The target is CDP-paratose 2-epimerase from Phycisphaerae.

Target sequence: MLTARARIPRPLSEVFPFFSNARNLAKLTPANMHFTILTEGEIDMKPGAILDYKLKVKGLPVRWRTEITVWEPPHRFADLQAKGPFRQWIHEHRFIDEGDSTLMQDRVRYKVWGGCLVHWLVKRDNAKVFAHRNKVMQELFPPKDARS

Starting binder: DERLFLAAQFAAMYYNYYTNDPDEAERLYDELYRRYRNGSSLDGVREYLRELAEKHPDFREYFEAVLREYLPP

Predicted structure:
Amino acid sequence: MLTARARIPRPLSEVFPFFSNARNLAKLTPANMHFTILTEGEIDMKPGAILDYKLKVKGLPVRWRTEITVWEPPHRFADLQAKGPFRQWIHEHRFIDEGDSTLMQDRVRYKVWGGCLVHWLVKRDNAKVFAHRNKVMQELFPPKDARS
Amino acid sequence: DERLFLAAQFAAMYYNYYTNDPDEAERLYDELYRRYRNGSSLDGVREYLRELAEKHPDFREYFEAVLREYLPP
């Protein structure tokens, strides 16, 4: 199980819509992973929506198909790996309204080929990806200037 | 050895992605480690990846990429 939490200093009404546009997912991924959406056209975010993308991980190409399984704006969505690098990857995203800020919470239930060393490496590497996401979200959604 | 781990992970991932057989992907993962343990070197791992590439010509390029990236001669 992977978990992450991040507090974004903007209201939920500003934060959740960012995730409604699949193009924004590329912004949350480290540039050296070369995240590229393969799905053509508009992606209507709803249960059953499919997102195909590719990225580069440790020098090798990786393809991933994600299916949206839950879409409950502005508080929650979930997705799973329909096809990709894990035996299982089920990701729940929660958004908690804190007034002038939003608490983002992530839970990932996953399975891999291999033992405890593999789980440690997955946990370590995904912690870096979540840290990058939080950094980007803080940059895109900075605290309001009190003098604005 | 991180090279062995990464080679095994990518080999299992590519196999499963193109065949949709996660249990056979796990057996392939375990076989790569067995080949390493038995030979105490990466030579057995390279040999097995070449066997996989020959057996699966439709996606051999991915096993060949694993060999080039993680297990160069």
């Amino acid at each position: 199980m992977l978990t992450a939490r991040a507090r974004i200093p903007r209201p939920l009404s500003e934060v959740f819509p960012f995730f409604s546009n699949a193009r924004n997912l590329a912004k949350l991924t480290p540039a050296n992973m070369h995240f590229t959406i393969l799905t053509e056209g508009e992606i209507d975010m709803k249960p059953g929506a499919i997102l195909d993308y590719k990225l580069k991980v440790k020098g090798l190409p990786v393809r991933w198909r994600t299916e949206i399984t839950v879409w409950e704006p502005p508080h929650r969505f979930a997705d799973l790996q329909a096809k990709g690098p894990f035996r299982q990857w089920i990701h729940e995203h929660r958004f908690i309204d804190e007034g002038d800020s939003t608490l983002m919470q992530d839970r990932v239930r996953y399975k891999v080929w291999g033992g405890c060393l593999v789980h440690w490496l997955v946990k370590r590497d995904n912690a870096k990806v979540f840290a990058h996401r939080n950094k980007v979200m803080q940059e895109l959604f900075p605290p309001k200037d009190a003098r604005s | 050895d991180e090279r062995l781990f990464l080679a095994a992970q990518f080999a299992a991932m590519y196999y499963n992605y193109y065949t949709n057989d996660p249990d056979e992907a796990e057996r392939l993962y375990d076989e790569l480690y067995r080949r390493y343990r038995n030979g105490s070197s990466l030579d057995g791992v390279r040999e097995y990846l070449r066997e996989l590439a020959e057996k699966h010509p439709d996606f051999r390029e991915y096993f060949e990429a694993v060999l080039r990236e993680y297990l160069p001669p």

All structures here are computed, and every statement about binding rests on those models rather than on measurement.

The first variant, p.Tyr29Ile, changes a residue on the binder's second helix that lies against target Trp113 and Gly114. Predicted affinity is essentially unchanged, and the starting design remains the reference. Isoleucine gives up Gly114 but still meets Trp113, which suggests that a smaller hydrophobic side chain suffices here.

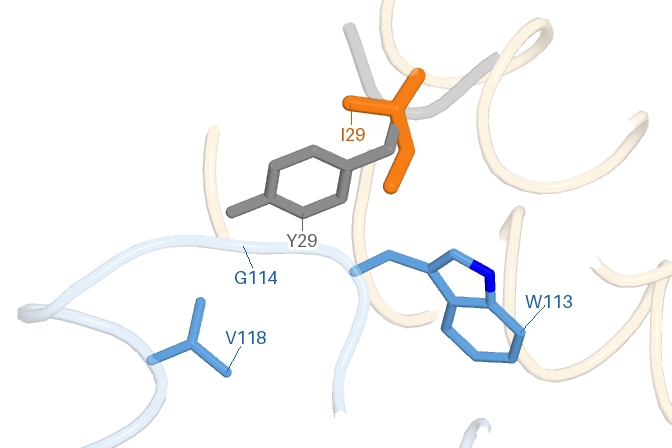
p.Tyr29Ile beside target Trp113, Gly114 and Val118, with the old side chain gray, the new one orange and the target's residues blue. Only one of the repeated predictions is pictured each time, with dashes for its possible hydrogen bonds; the discussion ignores those that don't recur across predictions.

In the first helix, p.Met13Glu replaces a methionine resting on target Val62 and Pro85. The predicted loss is large, so the reference stands. The binder can no longer be placed reliably, perhaps because a carboxylate is costly to bury against these nonpolar residues.

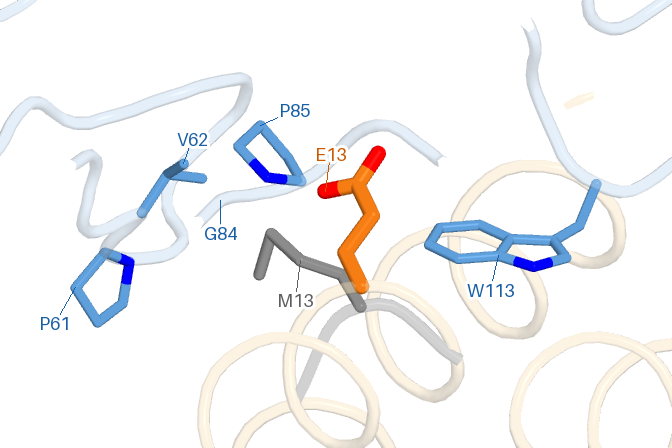
p.Met13Glu with target Pro61, Val62, Gly84, Pro85 and Trp113.

The pair p.Tyr14Ile + p.Pro22Arg alters a tyrosine hydrogen-bonded to the backbone of target Pro61 and a proline whose own backbone bonds to target Trp113. This variant is predicted to bind far more weakly and is dropped. Its binding mode is uncertain. Isoleucine cannot make the tyrosine's bond, and arginine may be unwelcome near target Arg87, but either mutation could be responsible.

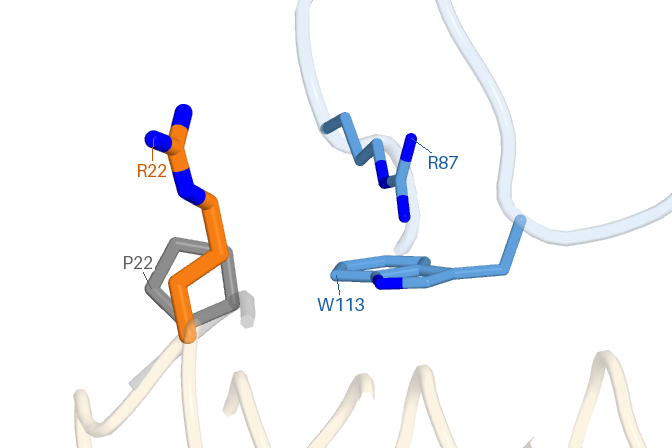
p.Pro22Arg with target Arg87 and Trp113.

Glu69, in the binder's fourth helix, lies against target Gly59 and Leu60. With p.Glu69Pro, predicted affinity falls sharply, and the glutamate stays. No dependable complex emerges; proline lacks a backbone amide hydrogen and probably distorts this end of the helix.

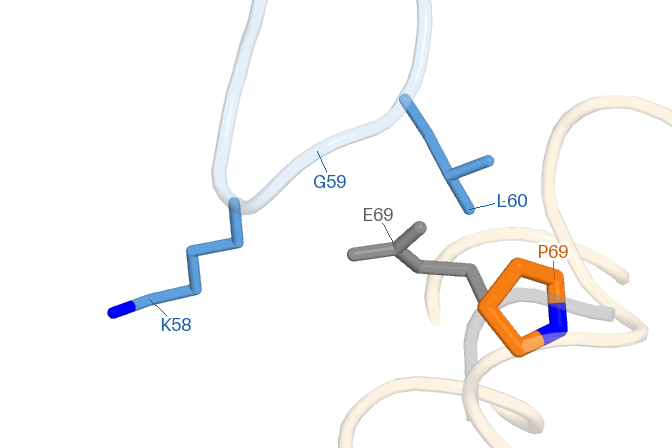
p.Glu69Pro, laid onto the reference pose, with target Lys58, Gly59 and Leu60.

Near the start of the first helix, p.Phe5Leu replaces a ring touching target Val118 and Leu121. The predicted effect is positive, and this variant becomes the reference. Leucine keeps those contacts and adds target Leu117, so a branched aliphatic side chain seems to fit this hydrophobic helix face better than a flat ring.

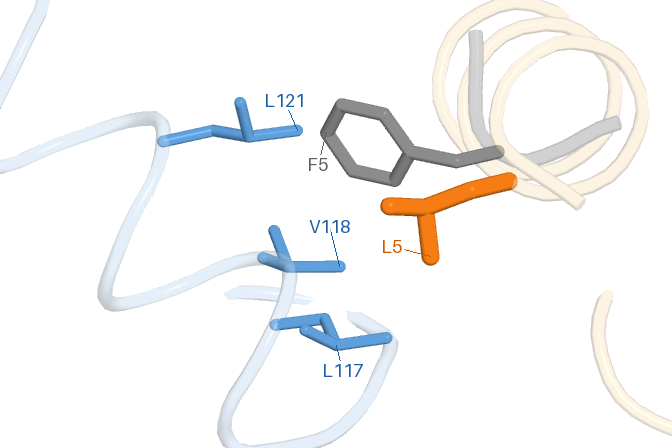
p.Phe5Leu with target Leu117, Val118 and Leu121.

Next door, p.Leu6Arg changes a leucine that leans on target Lys58. A predicted gain makes this the new reference. Arginine forms a salt bridge with target Asp125 and lies along Lys58 and Leu121. Binder Glu2 now also pairs with target Arg124 and touches Leu121, while binder Leu5 loses target Val118. The new interactions apparently outweigh the repulsion from target Lys58 and Arg124.

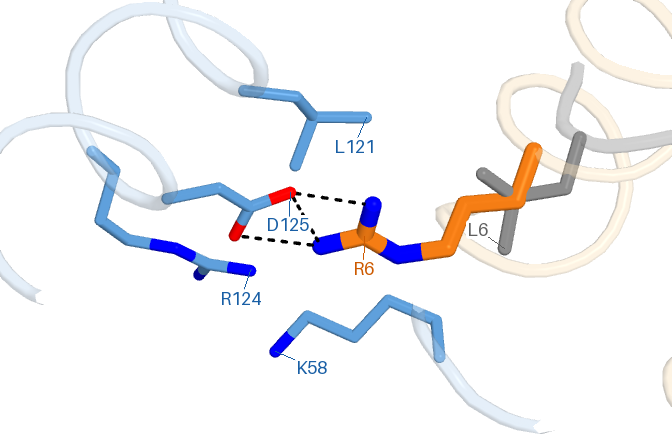
p.Leu6Arg with target Lys58, Leu121, Arg124 and Asp125.

The variant p.Arg6Lys swaps that arginine, with its salt bridge and packing, for the other strongly basic residue. The predicted effect is strongly negative, so arginine is kept. Lysine still pairs with target Asp125 and still sits near the positive charges, but no longer nestles against Lys58 and Leu121. Binder Tyr70 also loses its hydrogen bond to the target Lys58 backbone. Charge alone seems insufficient without the packing that arginine provides.

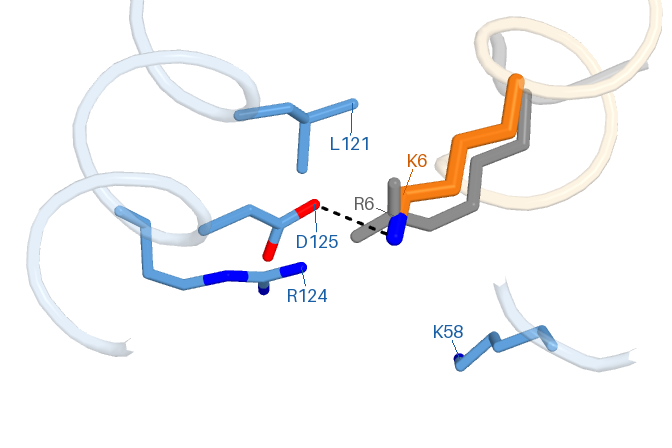
p.Arg6Lys with target Lys58, Leu121, Arg124 and Asp125.

In the fourth helix, p.Val66Gln replaces a valine that only grazes target Leu60. Predicted affinity falls steeply, and the variant is set aside. The model gives no trustworthy placement. So slight a contact does not explain this, though valine may help hold the binder's helices together.

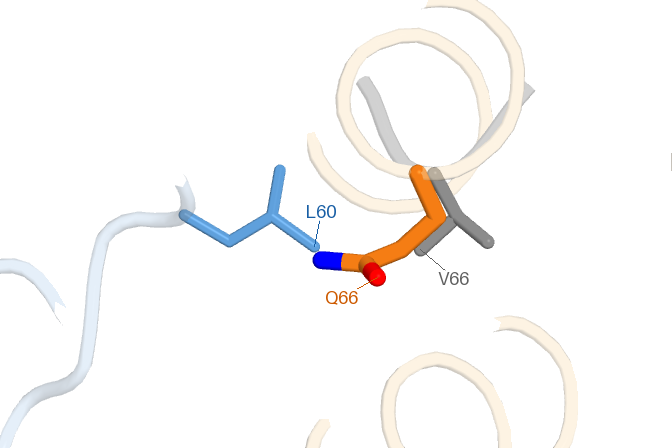
p.Val66Gln, superposed on the reference pose, with target Leu60.

Binder Phe10 spans target Val57 and Leu60, and p.Phe10Leu shortens it. The result is a predicted loss, leaving the reference as it is. Leucine touches Leu60 but not Val57, suggesting that this patch needs the ring's reach.

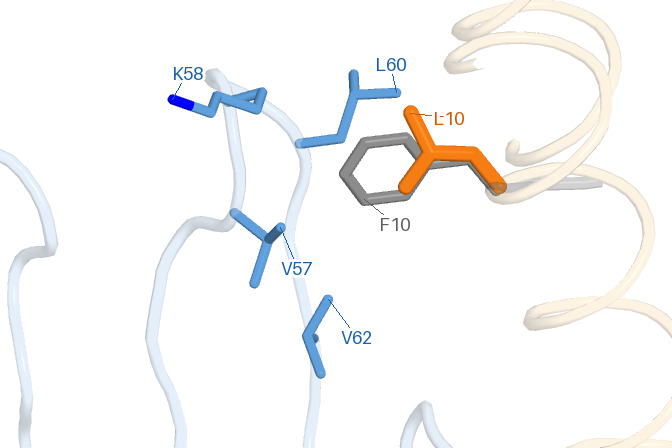
p.Phe10Leu with target Val57, Lys58, Leu60 and Val62.

The combination p.Asn16Gln + p.Glu69Pro changes an asparagine against target Trp113 and the glutamate against target Leu60. It is predicted to bind much more weakly and is not retained. No reliable arrangement is found. The proline was similarly damaging alone, so this says little about glutamine at position 16.

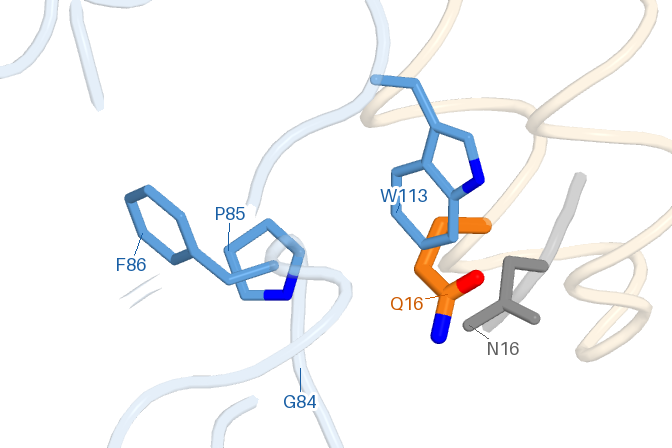
p.Asn16Gln with target Gly84, Pro85, Phe86 and Trp113.

With p.Tyr14Trp, a larger ring replaces the tyrosine that touches target Pro61 and hydrogen-bonds to its backbone. Predicted affinity falls, and tyrosine stays. Tryptophan loses that bond and settles on target Val57, Leu60 and Val62 as the whole binder shifts. Binder Met13 and Tyr17 find new contacts, but Phe10 leaves target Val57 and Leu60, and Arg6 stops packing against target Lys58. The bulkier ring appears to displace useful neighbors.

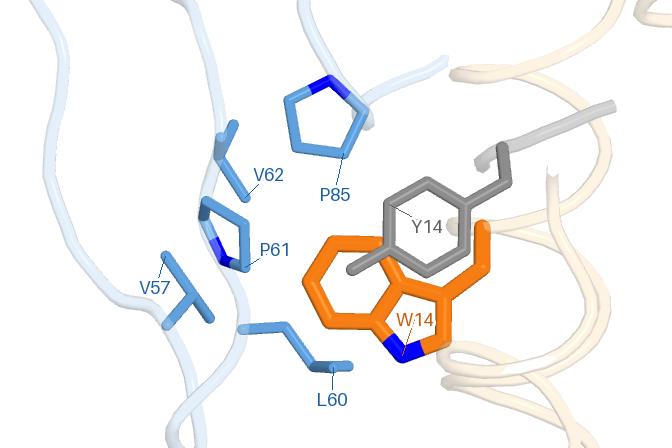
p.Tyr14Trp with target Val57, Leu60, Pro61, Val62 and Pro85.

The pair p.Met13Ser + p.Tyr29Phe changes the methionine on target Val62 and Pro85 and the tyrosine now touching target Trp113, Gly114 and Val118. The variant is predicted to bind more tightly and takes over as the reference. Serine gives up Val62 but stays against Pro85 and hydrogen-bonds to its backbone, as a small neutral hydroxyl can do without burying a charge. Phenylalanine keeps the tyrosine's contacts, and binder Glu26 gains a bond to the target Gly114 backbone. The new hydrogen bonds may explain the gain, but neither mutation can be credited alone.

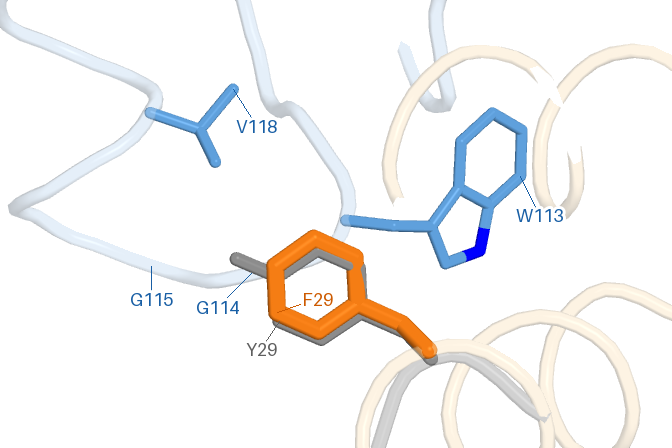
p.Tyr29Phe with target Trp113, Gly114, Gly115 and Val118.

In the second helix, p.Ala25Tyr enlarges an alanine that sits against target Trp113. A large predicted loss keeps alanine in the reference. The complex becomes ill-defined, probably because tyrosine fills space that the target's indole ring needs.

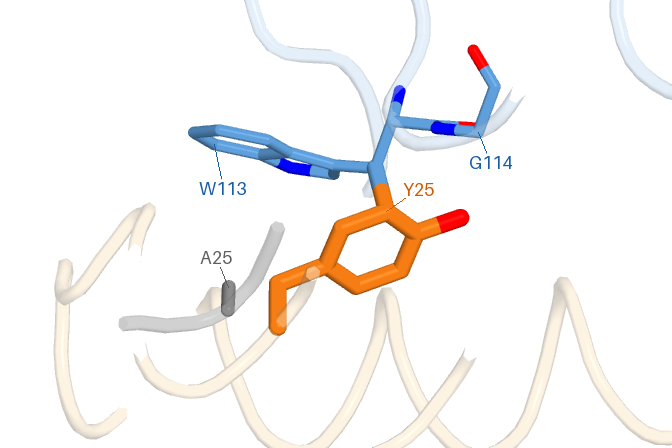
p.Ala25Tyr with target Trp113 and Gly114.

Binder Asn16 also borders target Trp113, and p.Asn16Asp gives it a charge with little change of shape. The predicted effect is neutral, so the reference is unchanged. Aspartate keeps the contact, and binder Ser13 now touches Trp113 too. Shape may matter more than charge here.

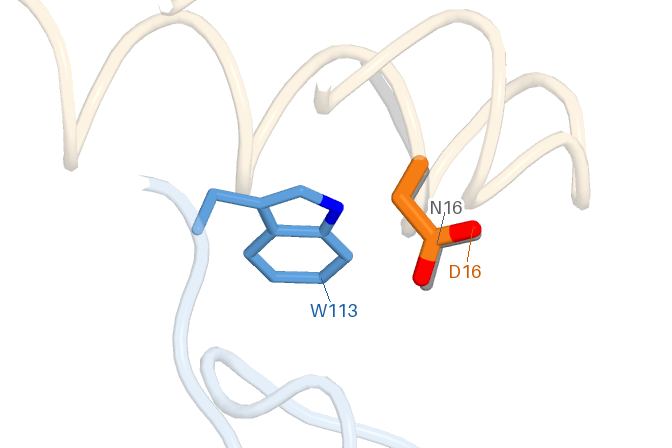
p.Asn16Asp with target Trp113.

In the fourth helix, p.Ala65Leu + p.Tyr70Leu changes an alanine that just brushes target Leu60 and a tyrosine that lies on Leu60 and bonds to the target Lys58 backbone. Predicted affinity holds about level, and neither mutation is carried forward. Leu65 reaches target Pro61, while Leu70 keeps Leu60 but loses the hydrogen bond. Binder Leu5 and Tyr14 pick up target Trp120 and Leu60 respectively, and binder Gln9 loses target Val118. Added packing may offset what is lost.

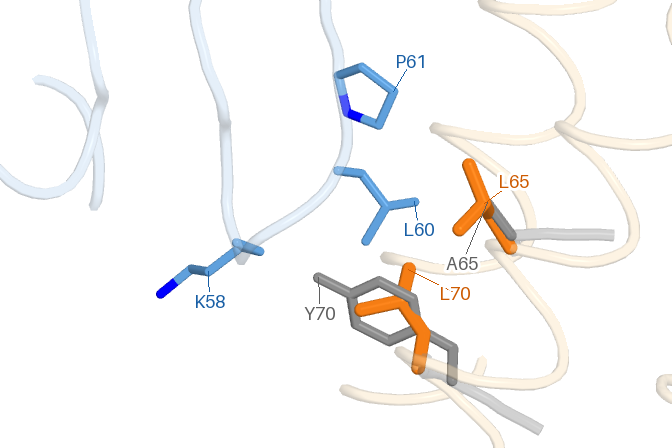
p.Ala65Leu + p.Tyr70Leu with target Lys58, Leu60 and Pro61.

The variant p.Asn16Thr returns to the asparagine beside target Trp113. Here the predicted effect is heavily negative, and asparagine remains. The model cannot settle on a binding mode. Unlike asparagine and aspartate, threonine branches right beside the backbone, which may crowd the tryptophan or strain the helix.

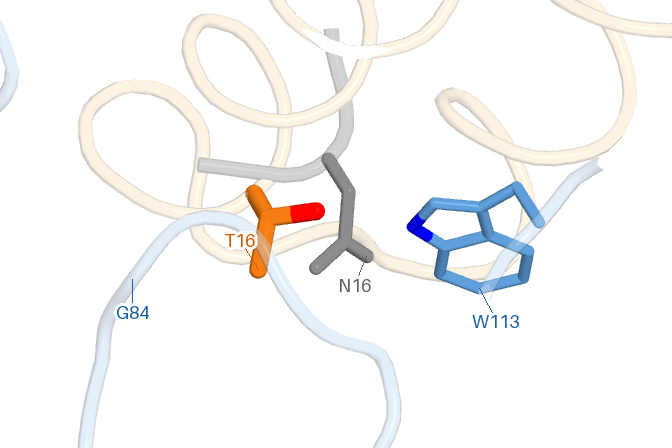
p.Asn16Thr with target Gly84 and Trp113.

The pair p.Arg6Glu + p.Tyr18Met reverses the charge of the arginine that bridges to target Asp125 and lies along Lys58 and Leu121, and replaces a tyrosine with no persistent target contact. It brings a predicted loss and is not adopted. Glutamate touches and pairs with target Lys58, but loses Leu121 and faces the like charge of Asp125. Met18 stays clear of the target, and binder Gln9 gains a bond to the target Pro85 backbone. The charge reversal is the likelier cause, although the mutations are not separated.

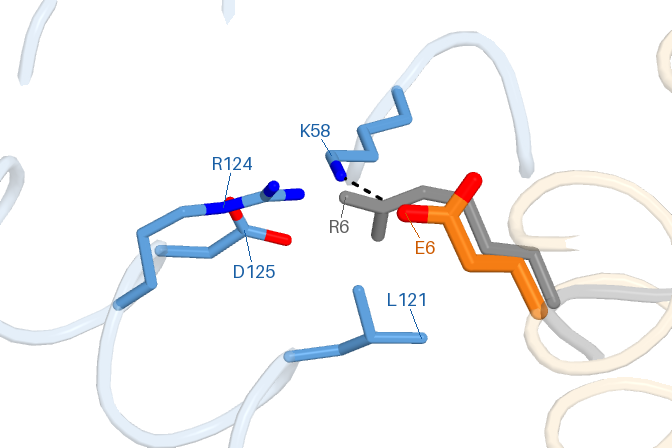
p.Arg6Glu with target Lys58, Leu121, Arg124 and Asp125.

The best design overall carries p.Phe5Leu + p.Leu6Arg + p.Met13Ser + p.Tyr29Phe. It is predicted to bind far more tightly than the starting binder, with a confidently modelled interface.

Final binder: DERLLRAAQFAASYYNYYTNDPDEAERLFDELYRRYRNGSSLDGVREYLRELAEKHPDFREYFEAVLREYLPP

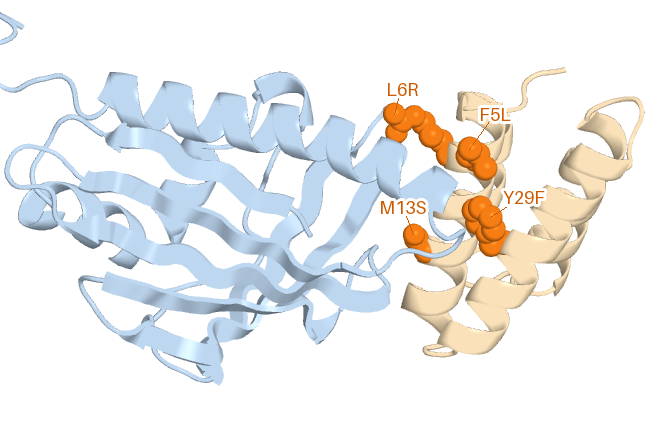
The whole final complex, with the target pale blue, the binder pale orange and side chains that differ from the start as orange spheres.

The predictions favor a binder that closely surrounds target Trp113, using Gln9, Ala12, Asn16, Pro22, Ala25, Glu26 and Phe29. Position 25 is best kept small, 16 accepts asparagine or aspartate, and 29 tolerates an aromatic ring or isoleucine. On the target helix, they favor leucine at binder position 5 against Leu117 and Leu121, and arginine at 6 to combine packing with a salt bridge to Asp125. Binder Glu2 pairs with target Arg124, and Asp23 and Glu26 with target Arg87, though these acids are not varied.

Along target Val57 to Val62, the models prefer phenylalanine's reach at binder position 10 and tyrosine's hydrogen bond at 14, supported by an intact fourth helix. Serine at 13 suits the target Pro85 backbone, on evidence shared with Phe29. The predictions argue against glutamate at 13, threonine at 16, a bulky ring at 25, glutamine at 66, proline at 69, leucine at 10, tryptophan at 14, and lysine or probably glutamate at 6.